# Tuning a minibinder against a DUF6985 domain

The target is a DUF6985 domain-containing protein from Planctomycetaceae.

Target sequence: MEPIHDDVFGELEFDGSWVRQIDITFFGCLENVELCVKGNDENESIFEEQRQTYLQFLECQSEIVSKTEDAIFKYYQKIVDDYRIQFGKSADERMPQVSEKKDLARLLEVCSVIIPMVLRPGEIAIGFLFECSWDPEHGLGVKLRNGKYEVGTQDLLI

Starting binder: MSEERVERILRFLESFARRTGSDLVSRIVALSRRALAEFGASTRLANRFFRKRLALIEEEFGIRLQ

Predicted starting complex, target first:
Amino acid sequence: MEPIHDDVFGELEFDGSWVRQIDITFFGCLENVELCVKGNDENESIFEEQRQTYLQFLECQSEIVSKTEDAIFKYYQKIVDDYRIQFGKSADERMPQVSEKKDLARLLEVCSVIIPMVLRPGEIAIGFLFECSWDPEHGLGVKLRNGKYEVGTQDLLI
Amino acid sequence: MSEERVERILRFLESFARRTGSDLVSRIVALSRRALAEFGASTRLANRFFRKRLALIEEEFGIRLQ
Repeated sequence: MEPIHDDVFGELEFDGSWVRQIDITFFGCLENVELCVKGNDENESIFEEQRQTYLQFLECQSEIVSKTEDAIFKYYQKIVDDYRIQFGKSADERMPQVSEKKDLARLLEVCSVIIPMVLRPGEIAIGFLFECSWDPEHGLGVKLRNGKYEVGTQDLLI
Repeated sequence: MSEERVERILRFLESFARRTGSDLVSRIVALSRRALAEFGASTRLANRFFRKRLALIEEEFGIRLQ
């Protein structure tokens, strides 16, 4: 399949979704990751809402990253004590107590940025997949939809 | 990894989970099938997801799947 050119996304190839590589920084760690613009097949048009989502992301990237980090930090602080009890002696390795969000850098690795298919006209949504030290099985996902940041496992975005 | 190889590994793990009663293996198979269906079985994203979870099984049971 030959790559296509989209005026907003640039050069995309179809690999189950429209994909390209992008750079993104979370917790001060720059990573090159796959941007996935969800679609059913290469003959379907990318939704205008998907383009608008990416344009908004590019324009407001620092703010979106910062708020995503804040949301992950708040989530972590809500669950850390219960998980540490479960981990017992491995708690300091897998889920240390932390006082600032930058301390999460060694616990998380961003994997992908997902722009989902449009389910409702006008809906703008973007998601971030992470691997995390405390749940290597399910990972971590953050979905930004209509200004709201939802944090959970990667199931949120799959 | 090819779609064919992915499916062979998953079938092996389904049998392995039945024989051992492993909840870990059962959960990883279910998660992997959902991710493969969502992203496409031969895609780079699905393969990265799958390889990461296979490594958990390999470490737990001391076996090689990849």

Every structure and outcome here is computed, and none has been measured.

## Helix 2 and the contacts near target E137

Problem: In round 1, what does D23->P do to the binder?

Solution: It yields a far poorer predicted binder, with no reliable pose. D23 has no steady target contact, so contacts don't explain this. Proline lacks a backbone NH and may disturb helix 2.

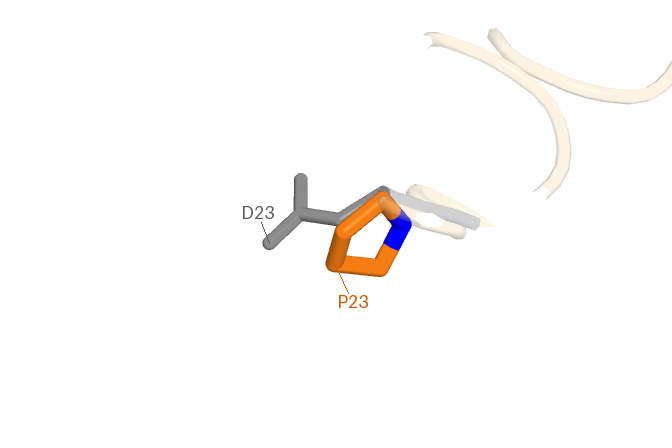
D23->P overlaid on the parent's pose, with no target residue near enough to draw; close-ups show old side chains gray, new ones orange and target residues blue. Only one of the repeated predictions is pictured each time, with dashes for its possible hydrogen bonds; the text counts only contacts that most of the models share.

Problem: How does A30->Q + T43->S + R53->Q fare in round 2?

Solution: It is far inferior by the score, and its placement is uncertain. In the parent, helix 3's R53 forms a salt bridge with target E131 and hydrogen-bonds to the target E137 backbone. Neutral glutamine cannot make that bridge. Loop residue T43 rests on target D15, while A30 has no steady partner. Any of the three could be responsible.

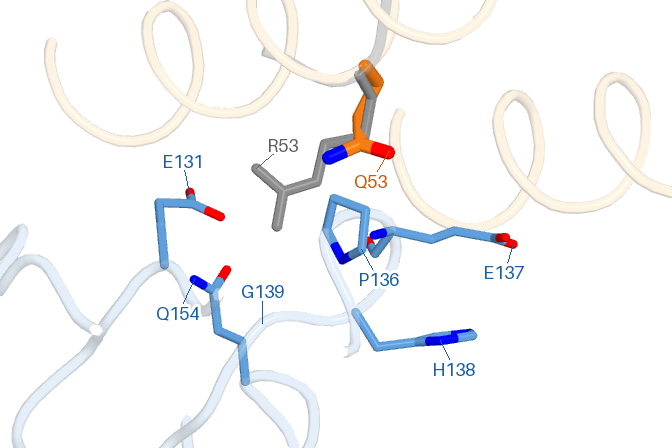
R53->Q overlaid on the parent's pose, near target E131, P136 and E137.

Problem: Round 3 tries A35->T + R53->K + L56->Y. What happens?

Solution: Predicted binding falls sharply, and no convincing pose emerges. A35 only grazes target I158, whereas L56 lies against target P136 and E137. Lysine keeps R53's charge but offers fewer hydrogen bonds, and tyrosine may crowd L56's spot.

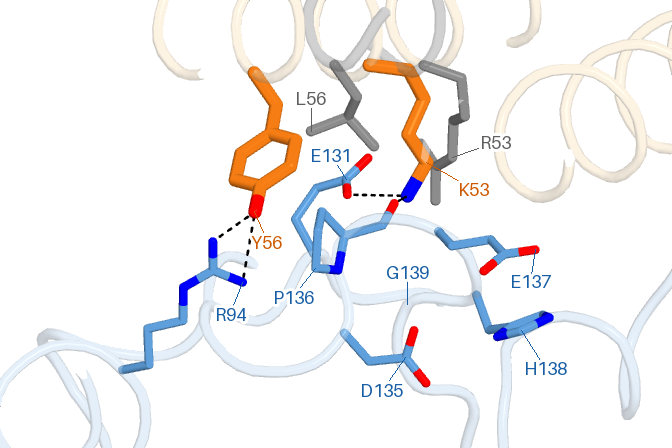
R53->K + L56->Y with target E131, P136 and E137.

## The loop and its flanking helices

Problem: What about T43->S alone, in round 4?

Solution: This is a much poorer predicted binder, without a dependable pose. Serine keeps the hydroxyl but drops a methyl group, which probably helps T43 sit against target D15. This mutation alone could account for round 2.

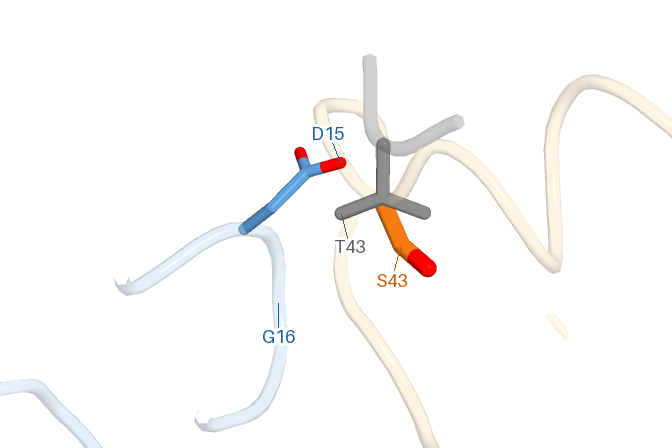
T43->S beside target D15 and G16.

Problem: Where does F39->Y + R48->I + F49->Y lead in round 5?

Solution: The variant is far inferior by the score and cannot be placed confidently. F39 leans on target I158, F49 brushes target Q154 and I158, and R48 lies against target C111. Added hydroxyls may suit the greasy I158 poorly, though R48->I also removes a charge.

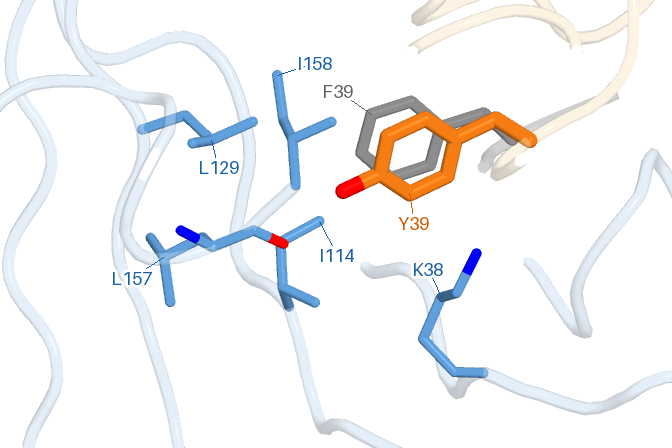
F39->Y overlaid on the parent's pose, near target L129, L157 and I158.

Problem: In round 6, what comes of R34->W + L45->P + K52->Q?

Solution: A far poorer predicted binder results, its pose unresolved. The mutations remove the charges pairing R34 with target D155 and K52 with target E109. L45 only skims the target's strands, but proline could distort helix 3.

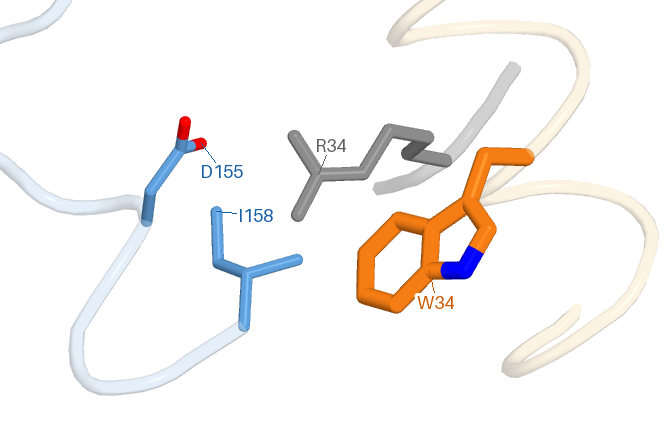
R34->W overlaid on the parent's pose, near target D155 and I158.

## Charged residues along the interface

Problem: Round 7 makes only R27->Q. How does it compare?

Solution: By the score it is far inferior, and no trustworthy pose remains. Helix 2's R27 both lies against target E137 and forms a salt bridge with it. Glutamine is shorter and neutral, suggesting that reach, charge or both matter here.

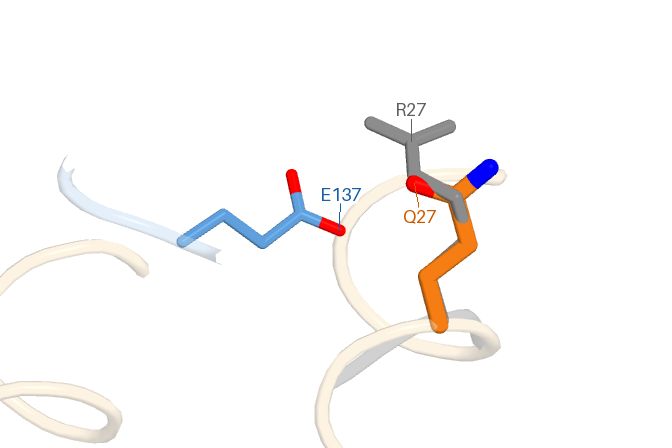
R27->Q overlaid on the parent's pose, near target E137.

Problem: What does E38->S + S42->A + R44->L do in round 8?

Solution: It makes a much poorer predicted binder, with no clear pose. Binder E38 has a salt bridge and a backbone hydrogen bond to target K38, and touches target I158. S42 grazes target D15. R44 pairs with target E13 and E34, and its backbone bonds to target D15. Leucine cannot balance that acidic cluster, a plausible cause.

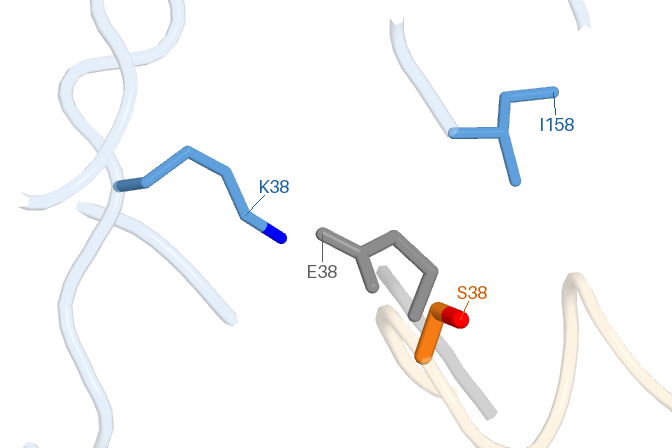
E38->S overlaid on the parent's pose, near target K38 and I158.

Problem: How does K52->R, on helix 3, fare in round 9?

Solution: It is superior by the score and becomes the parent. Like lysine, arginine forms a salt bridge with target E109 and rests on target E131. The unchanged partners don't explain the gain, though arginine's broad, charged tip may fit these acids better.

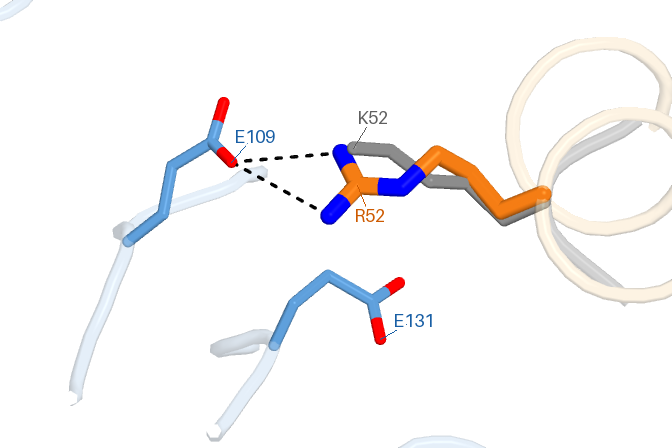
K52->R with target E109 and E131.

## Around target K38 and I158

Problem: Round 10 adds L24->F + E38->V + T43->S. What follows?

Solution: The variant is a far poorer predicted binder. F24 touches target E137 as L24 did. V38 keeps target I158 but loses both links to target K38, and S43 merely brushes target D15 and G16. New hydrogen bonds, from R34 to the target I158 backbone and from R53 to target Q154, don't compensate. Round 4 makes T43->S a suspect.

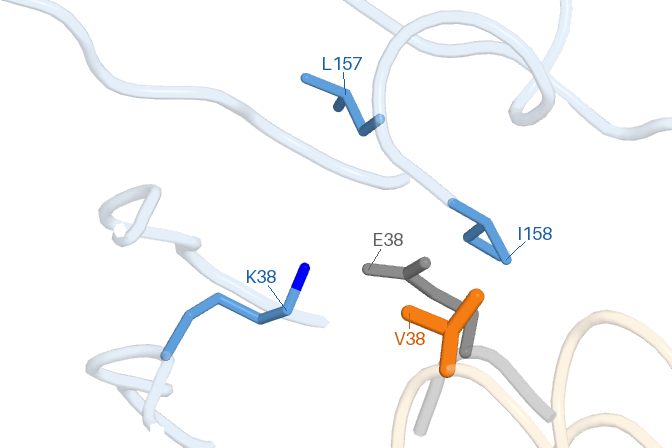
E38->V with target K38, L157 and I158.

Problem: In round 11, how does R34->P + F49->Y + R53->N compare?

Solution: It is far inferior by the score, with no settled pose. The charges facing target D155 and E131 disappear, and proline enters helix 2. F49, which in this parent sits against target Q154 and I158, gains a hydroxyl. These effects cannot be separated.

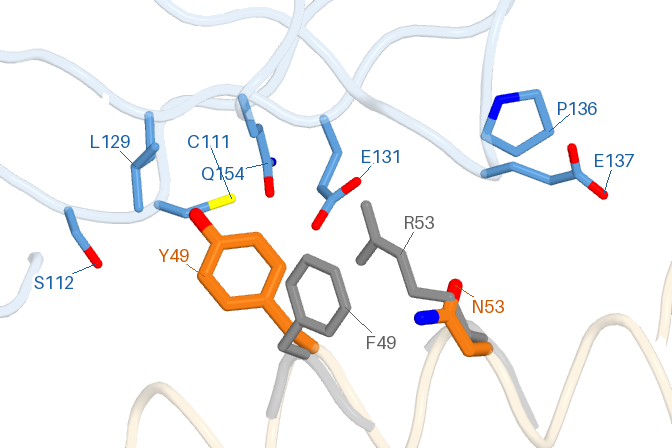
F49->Y + R53->N overlaid on the parent's pose, near target E131, E137 and Q154.

Problem: What does round 12's E38->R + L45->W + F49->M produce?

Solution: A much poorer predicted binder, whose placement is doubtful. Arginine could repel target K38, tryptophan may be too bulky where L45 skims target C36 and S112, and methionine removes the ring facing target Q154 and I158.

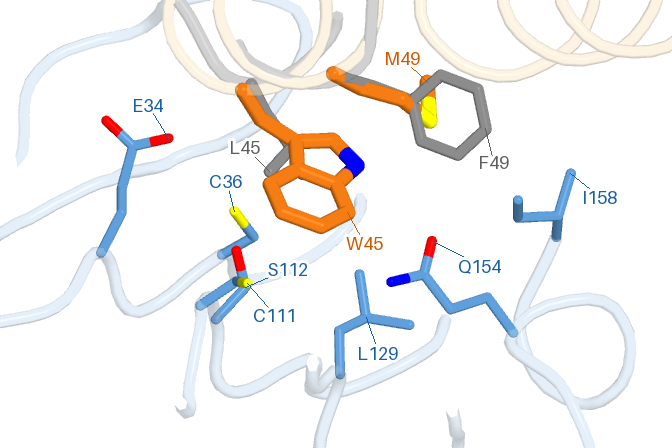
L45->W + F49->M overlaid on the parent's pose, near target C36, S112, Q154 and I158.

Problem: And I28->T + E38->V + R44->Y, in round 13?

Solution: This is also far inferior by the score and lacks a reliable pose. I28 only grazes target E137, and V38 already lost hold of target K38 in round 10. R44 now pairs with target E13, D15 and E34, so its lost charge is again a likely contributor.

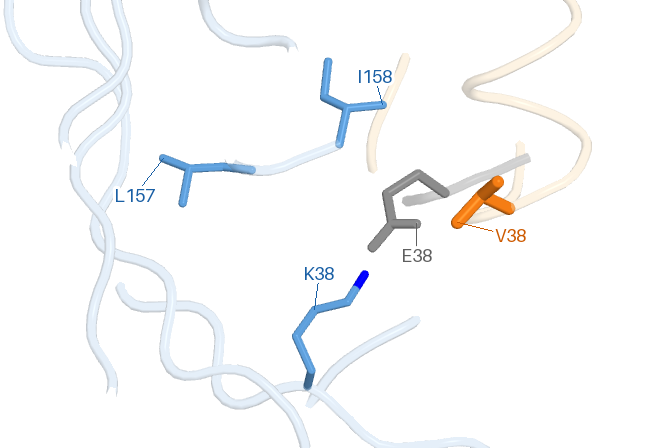
E38->V overlaid on the parent's pose, near target K38 and I158.

Problem: Round 14 tests R34->Q + E38->D + F39->Y. What is the result?

Solution: Predicted binding drops steeply, leaving the pose uncertain. Glutamine cannot form R34's salt bridge with target D155, aspartate shortens the acid facing target K38, and tyrosine adds polarity beside target I158. None is tested separately.

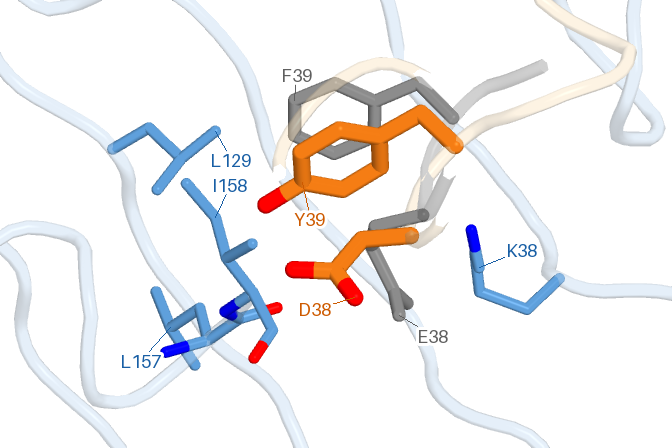
E38->D + F39->Y overlaid on the parent's pose, near target K38, L129 and I158.

Problem: How does S15->A + E38->S + S42->G fare in round 15?

Solution: It is a better predicted binder, and all three mutations pass into the parent. S38 gives up the salt bridge with target K38 but keeps the backbone hydrogen bond and the contact with target I158. Binder position 15, on helix 1, stays clear of the target, G42 loses a glancing touch on target D15, and F39 now reaches target L129.

No single mutation earns the credit. Still, the salt bridge looks dispensable, which points suspicion in round 8 toward R44->L or S42->A.

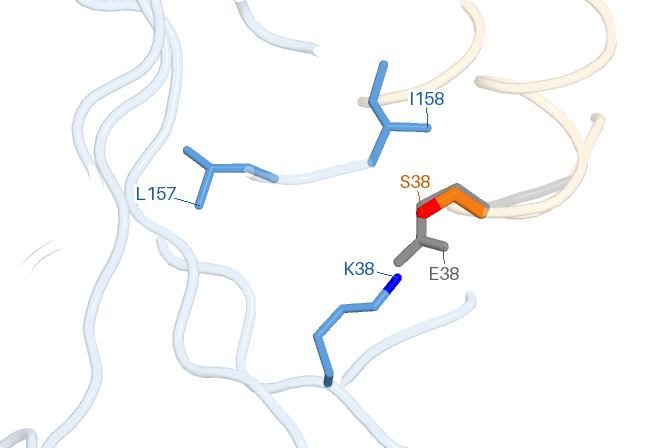
E38->S with target K38, L157 and I158.

## Helix 3 and its neighbors

Problem: In round 16, what does I57->V change?

Solution: The variant is about level by the score, so the parent stays. Neither side chain steadily contacts the target. Elsewhere, L24 gains packing against target E137 as R27 loses it, and R53 adds a hydrogen bond to the target P136 backbone.

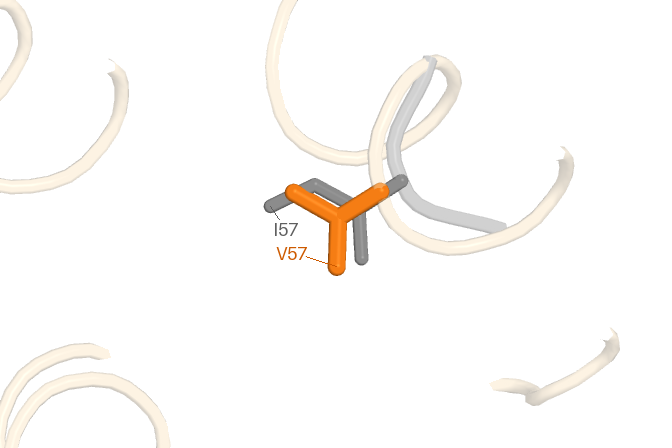
I57->V, with no target residue near enough to draw.

Problem: What comes of F39->Y + R48->W + F49->E in round 17?

Solution: It is a far poorer predicted binder, with no credible pose. The parent's R48 pairs with target E109 and touches target C111, and tryptophan removes its charge. F39 and F49 cover target L129, Q154 and I158 between them, a largely greasy patch that may disfavor a hydroxyl or an acid.

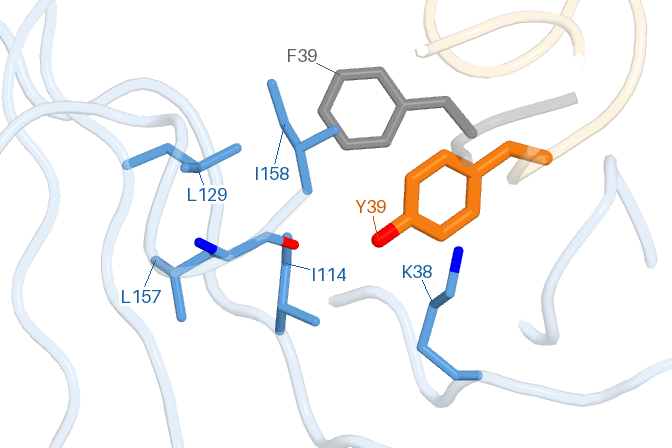
F39->Y overlaid on the parent's pose, near target L129, L157 and I158.

## What this target wants

The best design carries S15->A + E38->S + S42->G + K52->R. It is a far better predicted binder than the start, with a confidently modelled interface.

Final binder: MSEERVERILRFLEAFARRTGSDLVSRIVALSRRALASFGAGTRLANRFFRRRLALIEEEFGIRLQ

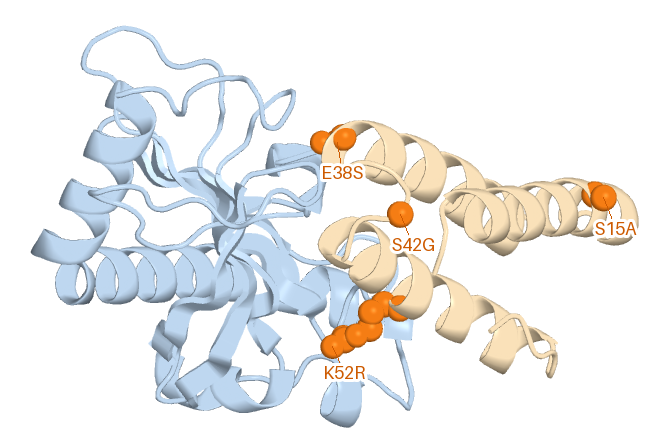
The final complex, with the target pale blue, the binder pale orange and side chains that differ from the start as orange spheres.

The predictions favor arginines facing the target's acids: R27 at target E137, R34 at target D155, R44 at target E13, D15 and E34, R48 and R52 at target E109, and R53 at target E131. Only positions 27 and 52 have support from single mutations.

They also favor nonpolar packing, with F39 and F49 around target I158, and I28, L31 and L56 against the target's E137 loop. Threonine is preferred to serine at binder position 43. Position 38 can be a small serine whose backbone bonds to target K38, and position 57 accepts isoleucine or valine.

The predictions argue against proline in the helices, neutral replacements for the interface arginines, and more polar replacements for F39 and F49, though much of that evidence comes from combined mutations.